Biochemist: The target is a DUF1934 domain-containing protein: MVERAVKIEVKGTSDGQTIELKTTGKYIKKNESEYLEYLDDDNVRNYMKIEKDSIYLTKYTNPPTNMIFKEKEKHEFKYQTPCGSMDMSILTKELKVNQQGYDYDICIRYDMIVSEEIMEKELTILVR

The starting antibody Fv, with heavy (HC) and light (LC) chains each numbered sequentially, is: VH: QVQLQQPGAELVKPGASVKLSCKASGYNFTEYSHNWVKQRPGQGLEWIGNVYVRDGITNYNEKFKNKATLTVDTSSSTAYMQLSSLTSDDSAFYYCVRSKEFSDSYWGQGTLVTVSA VL: EIVMTQAAPSVPVTPGESVSISCRSSKSSLSFLIPAFYNWFLQRPGQSPQLLIYRATHRASGVPDRFSGSGSETAFTLRTSRVEAEDVGVYYCMQLRAQPITFGSGTKLELK

Co-folded model of the target and the binder:
């Protein structure tokens, strides 16, 4: 098992507006699997499993929220809102994971689907 | 028909405890979380916490962590909130609120707790 | 914890007027992965709160179409056109971004 501290920069766009988070986290490699652990902008622990063609993200709400990003796939999940659980879907339109040494450049373009509403989103995650 | 039945009033003495009930009907109790909200007369709303019935998981507002205990009884479809070490500051309406999705929020009529010597 | 501010404690109205009620959040509704949501409630005299608007802009079932919601980031507005007597009460905004759940202090809609 290999662990190291990393700098994480997240940039997101939604409805033409850009938001940015700079944080630190932990990179973990065990049994050929690679993970990131970090606190988001609500101080909630996130645990991300990074694969070439998919990302598995757990947001540690209580109970946890589990999300799957896999290119050209629609995955349902239960979003644990502050007051209850609601059903949502993620349709991942594009997922690019580029690794050079210990550095990652991740780009996810996806739709977040709530009931009949579609929210288009894009994320760029830089791990250094 | 969705119903959340709460007793209308409870009169209690300082230092005592009270257990408030919220009996659910007209929906599948285990599919919803149940939230509790405090409102002093003429005042605003404060979230106390919730219970995710299926998992038995509770979450508390830190402000109420040592005041309130949330439980459920799935056999009777009833949510409970116990308030301990009552003081006059605990005199308020207490609402139970079922929630599953943002658009699916239903409030009981509330229980007026009066703490009086 | 996220503070929800309703600057106006009351708004006097004449039946038939249009009115807007404002709410501001101490934290932006913009979020990276999962959208943050905001609701509006009306508490009529002697009643429990009733959901009016969910996810900032959507009317709850059975709510008249004279009610509408708008806003994003930190600023949210509830509008009601052609105010009726049944619309009097206290309007609360609520954030569903993070626990603890928090409400605005309320805006009382009063007849003149």

Structural biologist: All structures and binding outcomes here are computed predictions, not measurements.

Biochemist: In CDR-L1, LC Lys27 bonds to the target's Asp41 backbone and pairs with Asp42, while LC Leu30 touches target Gln17 and Ile19. Evaluate LC K27A with L30V: better binder, worse, or equivalent?

Structural biologist: A far worse binder, as predicted. LC Ala27 loses contact, and LC Val30 keeps only target Ile19. Losing the salt bridge probably hurts, though neither mutation is isolated.

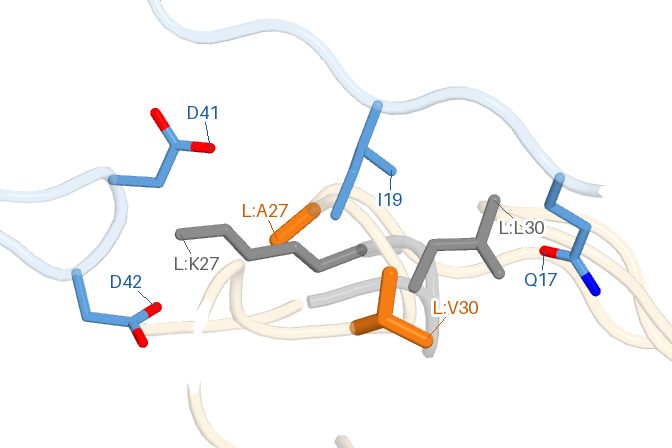
LC L30V and K27A near target Gln17, Ile19, Asp41 and Asp42, with old side chains gray, new ones orange and target residues blue. In every panel, a dashed line is a polar contact in that particular model; the text counts only contacts that most of the models share.

Biochemist: HC Asn50 and Asn59 in CDR-H2 hydrogen-bond to target Pro82 and Asn62 respectively, and HC Lys100 shares a backbone bond with target Met86. Do HC N50R, N59S and K100S improve or worsen binding?

Structural biologist: Neither; the prediction looks neutral, so the baseline stays. Both serines make little contact, but HC Arg50 reaches target Asn62 and Cys83, perhaps compensating.

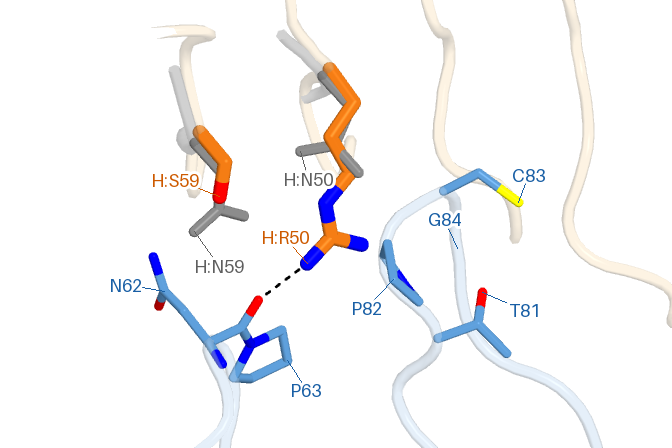
HC N50R and N59S near target Asn62, Pro63, Pro82 and Cys83.

Biochemist: HC Asn59 bonds to target Asn62, LC Ser31 to target Lys121, and LC Arg97 in CDR-L3 pairs with target Asp41 and Asp42. True or false: HC N59D with LC S31R and R97T changes binding very little.

Structural biologist: False; predicted binding deteriorates sharply. The pose shifts and those contacts vanish, although the LC Thr97 backbone bonds to target Tyr79. The lost salt bridges may have anchored the pose.

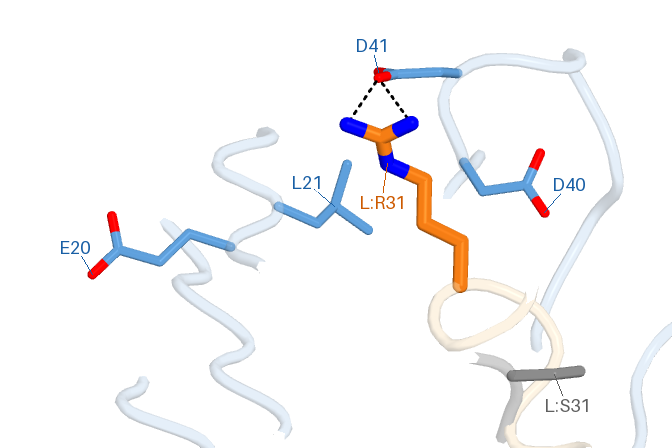
LC S31R near target Glu20, Leu21, Asp40 and Asp41, with the old binder laid onto the new pose.

Biochemist: LC Leu33 contacts target Leu57 and Tyr110; LC Ile34, target Met67, Tyr79 and Met88; LC Leu96, target Pro82 and Cys83. Does the LC L33F, I34L, L96I variant bind more tightly or more loosely?

Structural biologist: More loosely, in the model. LC Phe33 touches more residues but loses the backbone bond to target Tyr110, LC Leu34 leaves target Met67, and LC Ile96 only grazes target Cys83. Shape seems to matter beyond hydrophobicity.

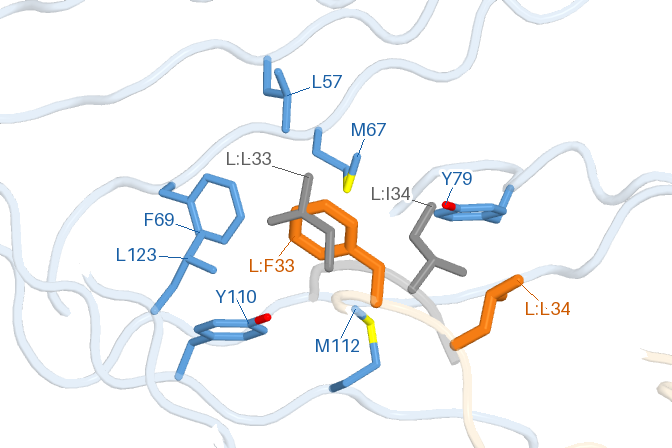
LC L33F and I34L near target Leu57, Met67, Tyr79 and Tyr110.

Biochemist: LC Ser31's backbone holds target Lys121, and LC Arg97 holds target Asp41 and Asp42. Is LC S31R with R97F neutral?

Structural biologist: No, it's predicted to be very detrimental. LC Arg31 takes over both salt bridges, while LC Phe97 brushes target Tyr79. Apparently, supplying the charge from another loop is no substitute.

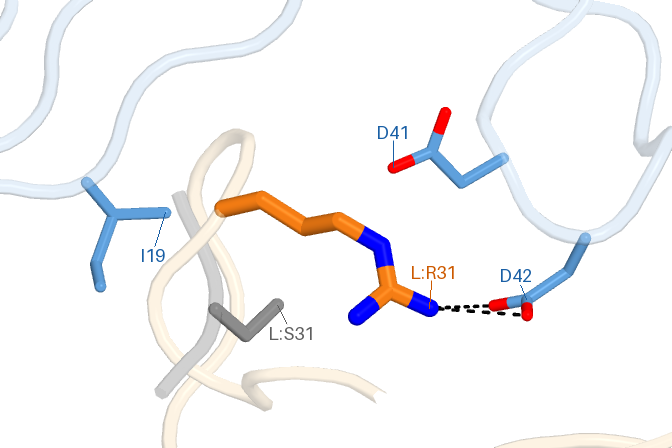
LC S31R near target Ile19, Asp41 and Asp42.

Biochemist: HC Asn50 bonds to target Pro82, HC Phe102 in CDR-H3 lies against target Thr81 and Met86, and LC Leu30 against target Gln17 and Ile19. Do HC N50H and F102Y with LC L30I weaken or strengthen the grip?

Structural biologist: They weaken the modelled grip. HC His50 adds target Cys83, HC Tyr102 loses target Thr81, and LC Ile30 keeps both partners. These contacts don't clearly explain the decline.

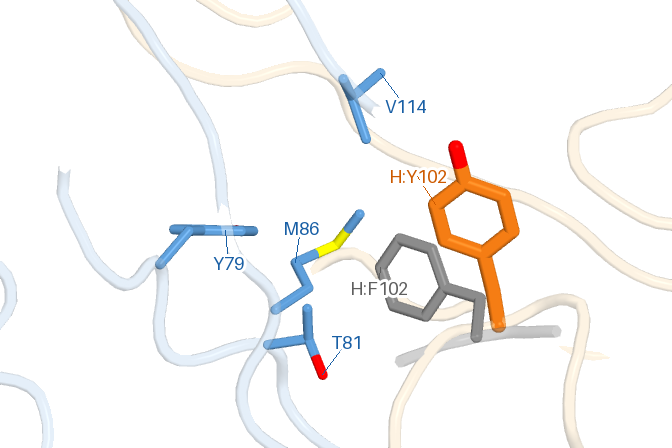
HC F102Y near target Tyr79, Thr81, Met86 and Val114.

Biochemist: HC Ser33 in CDR-H1 bonds to the target's Cys83 backbone. LC Phe32 nestles among target Val10, Ile19, Leu21 and Leu123, and LC Arg55 in CDR-L2 pairs with target Glu117. Evaluate HC S33T with LC F32Y and R55P: better, worse, or equivalent?

Structural biologist: Worse, by prediction. HC Thr33 trades its bond for packing, LC Pro55 loses contact, and LC Tyr32 moves toward target Asp40, dropping a backbone bond to target Tyr110. A hydroxyl may suit that greasy patch poorly, and the missing salt bridge could contribute.

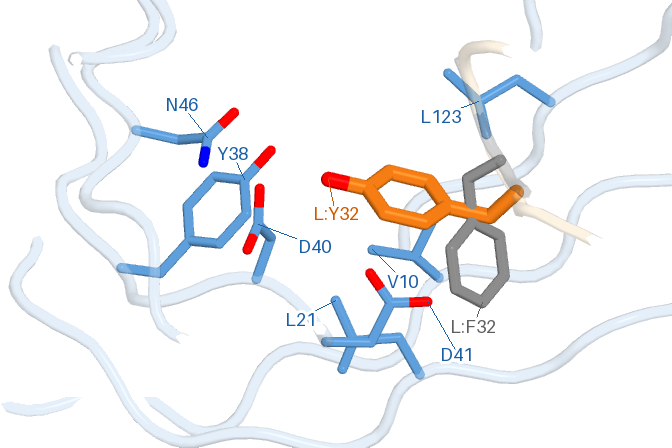
LC F32Y near target Val10, Leu21, Asp40 and Asp41.

Biochemist: HC Glu101 touches target Met86, close to the like-charged Asp87, and LC Phe32 covers that greasy patch. Does HC E101G with LC F32P improve or worsen binding?

Structural biologist: It worsens predicted binding. HC Gly101 hardly reaches the target, and LC Pro32 retains only target Val10 and Ile19. Lost packing probably outweighs any relief from repulsion.

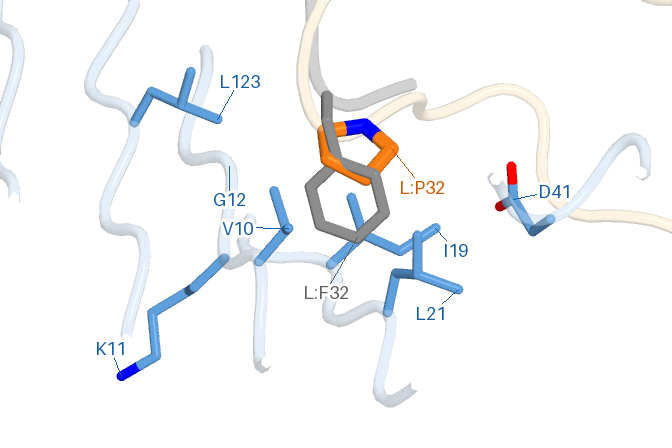
LC F32P near target Val10, Ile19, Leu21 and Leu123.

Biochemist: HC Ser33 still bonds to target Cys83, and HC Glu101 sits by target Met86 and Asp87. True or false: HC S33A with E101D changes binding very little.

Structural biologist: False; predicted binding improves, making this the baseline. HC Ala33 skims target Cys83 and Gly84, so that bond looks dispensable. HC Asp101 keeps target Met86, and its shorter side chain may ease repulsion from target Asp87.

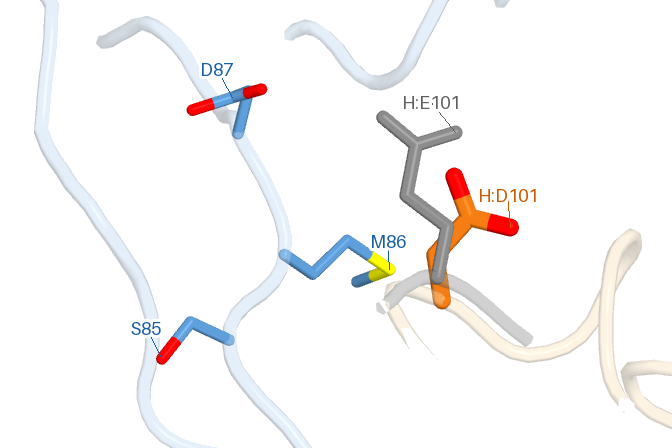
HC E101D near target Ser85, Met86 and Asp87.

Biochemist: Now HC Ile57 touches target Asn62 and Pro63; HC Phe102, target Thr81 and Cys83; LC Leu33, target Leu57 and Met67. With HC I57M and F102S plus LC L33P, is binding tighter or looser?

Structural biologist: Tighter, in the model, and all three carry forward. HC Met57 keeps its partners, while HC Ser102 makes little contact. LC Pro33 adds target Phe69 and a backbone bond to Tyr110, and LC Phe32 slides toward target Thr13 and Ser14. Proline may stiffen the loop favorably, though this step can't apportion credit.

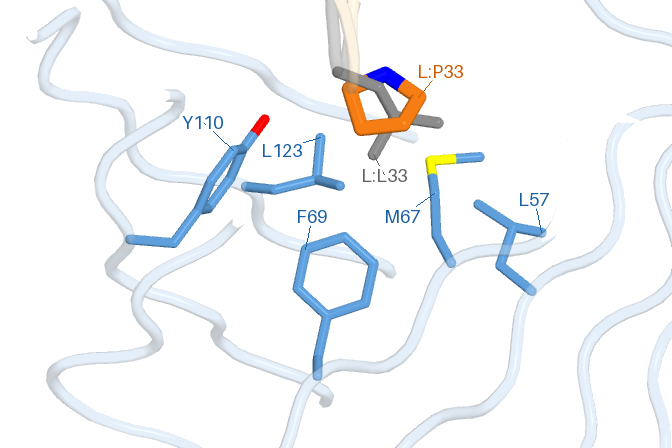
LC L33P near target Leu57, Met67, Phe69 and Tyr110.

Biochemist: LC His58 hydrogen-bonds to target Glu117, and LC Pro100 in CDR-L3 has no lasting contact. Is LC H58K with P100T neutral?

Structural biologist: Yes, predicted neutral; the baseline stays. LC Lys58 only grazes target Glu117, and LC Thr100 target Pro82. Nearby heavy-chain contacts rearrange, with gains and losses perhaps cancelling.

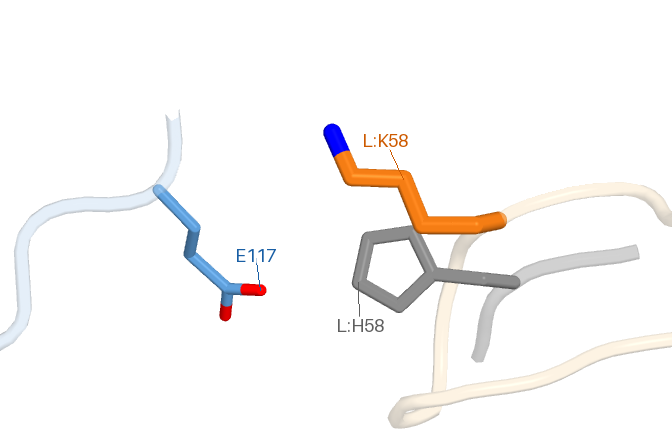
LC H58K near target Glu117.

Biochemist: LC Ser31 now just brushes target Lys121, LC Ile34 sits among target Met67, Phe77, Tyr79, Met88 and Met112, and LC Ala98 touches target Asp42. Do LC S31T, I34L and A98G weaken or strengthen the grip?

Structural biologist: They strengthen the predicted grip, giving a new baseline. LC Thr31's backbone bonds to target Lys121, LC Leu34 keeps all but target Met88, and LC Gly98 leaves target Asp42. LC Pro35 gains target Tyr79 and Met88, suggesting a better-seated loop. LC I34L also appears in an earlier losing step, so its company seems to matter.

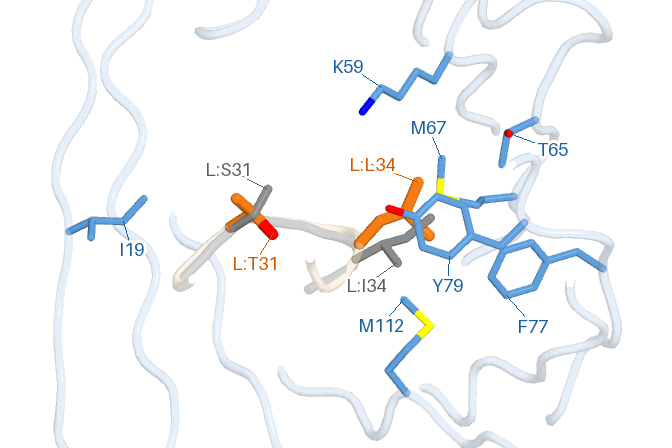
LC I34L and S31T near target Ile19, Met67, Phe77, Tyr79 and Met112.

Biochemist: HC Tyr52 bonds to the target's Thr81 and Gly84 backbones. LC Leu30 lies along target Gln17 to Ile19, and LC Phe32 against target Gly12 to Ser14, Ile19, Lys121 and Leu123. Evaluate HC Y52W with LC L30I and F32S: better, worse, or equivalent?

Structural biologist: A worse predicted binder. HC Trp52 packs without those bonds, and LC Ser32 offers only a backbone bond to target Lys121. LC Ile30 moves into the vacated patch, apparently without making up the losses.

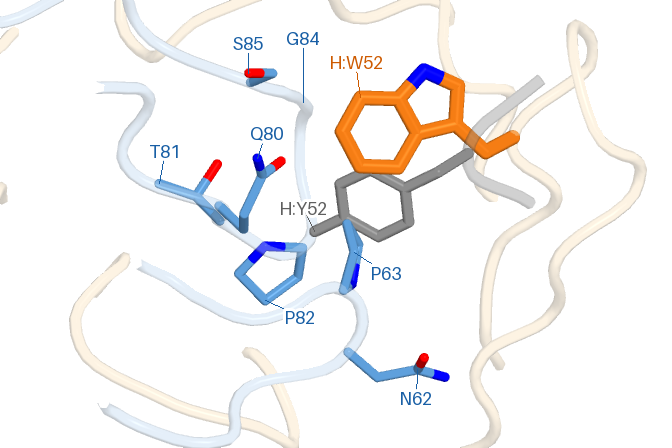
HC Y52W near target Pro63, Gln80, Thr81, Gly84 and Ser85.

Biochemist: HC Asp101 touches target Met86, LC Gln99 bonds to target Pro82, and LC Ile101 rests on target Pro82 and Cys83. Does HC D101F with LC Q99W and I101F improve or worsen binding?

Structural biologist: It greatly worsens predicted binding. No reliable pose emerges, so the new contacts are unknown. Three aromatic side chains may overcrowd the site.

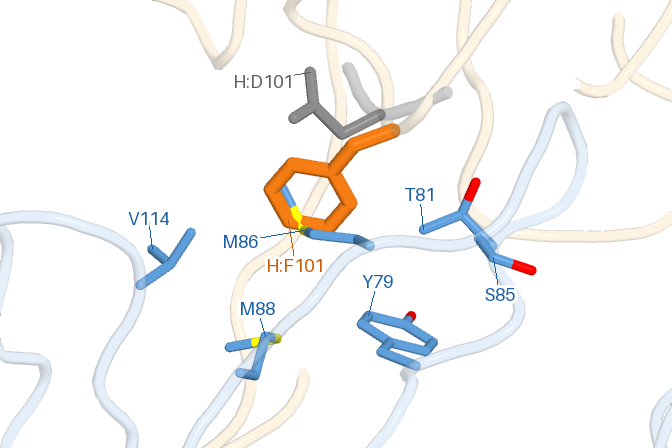
HC D101F, laid onto the earlier design's pose, near target Tyr79, Thr81, Met86 and Met88.

Biochemist: Which design is best overall?

Structural biologist: The one carrying HC S33A, I57M, E101D and F102S with LC S31T, L33P, I34L and A98G. It has a confidently modelled interface and is predicted to bind far better than the start: VH: QVQLQQPGAELVKPGASVKLSCKASGYNFTEYAHNWVKQRPGQGLEWIGNVYVRDGMTNYNEKFKNKATLTVDTSSSTAYMQLSSLTSDDSAFYYCVRSKDSSDSYWGQGTLVTVSA VL: EIVMTQAAPSVPVTPGESVSISCRSSKSSLTFPLPAFYNWFLQRPGQSPQLLIYRATHRASGVPDRFSGSGSETAFTLRTSRVEAEDVGVYYCMQLRGQPITFGSGTKLELK

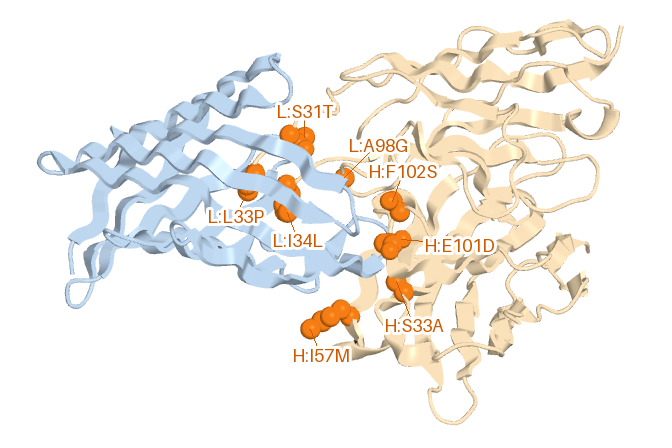
The final complex, target pale blue and binder pale orange, with side chains that differ from the start as orange spheres.

Biochemist: What does this target want from a binder?

Structural biologist: The predictions favor a hydrophobic CDR-L1 across the target's strands: LC Leu30, Phe32, Pro33, Leu34 and Pro35, with the loop's backbone bonding to target Tyr79, Tyr110 and Lys121. They favor positive charges at LC Lys27 and Arg97, facing target Asp41 and Asp42, and at LC Arg55, facing target Glu117.

Around the target's Pro82 and Cys83 loop, they favor hydrogen bonds from HC Asn35, Asn50 and Tyr52 and LC Gln99, with aliphatic packing from LC Leu96 and Ile101. Short side chains suffice at HC positions 33, 101 and 102.

They disfavor removing those positive charges, replacing LC Phe32, or crowding that target loop with larger aromatics. Every step combines mutations, so each single-position preference remains an inference.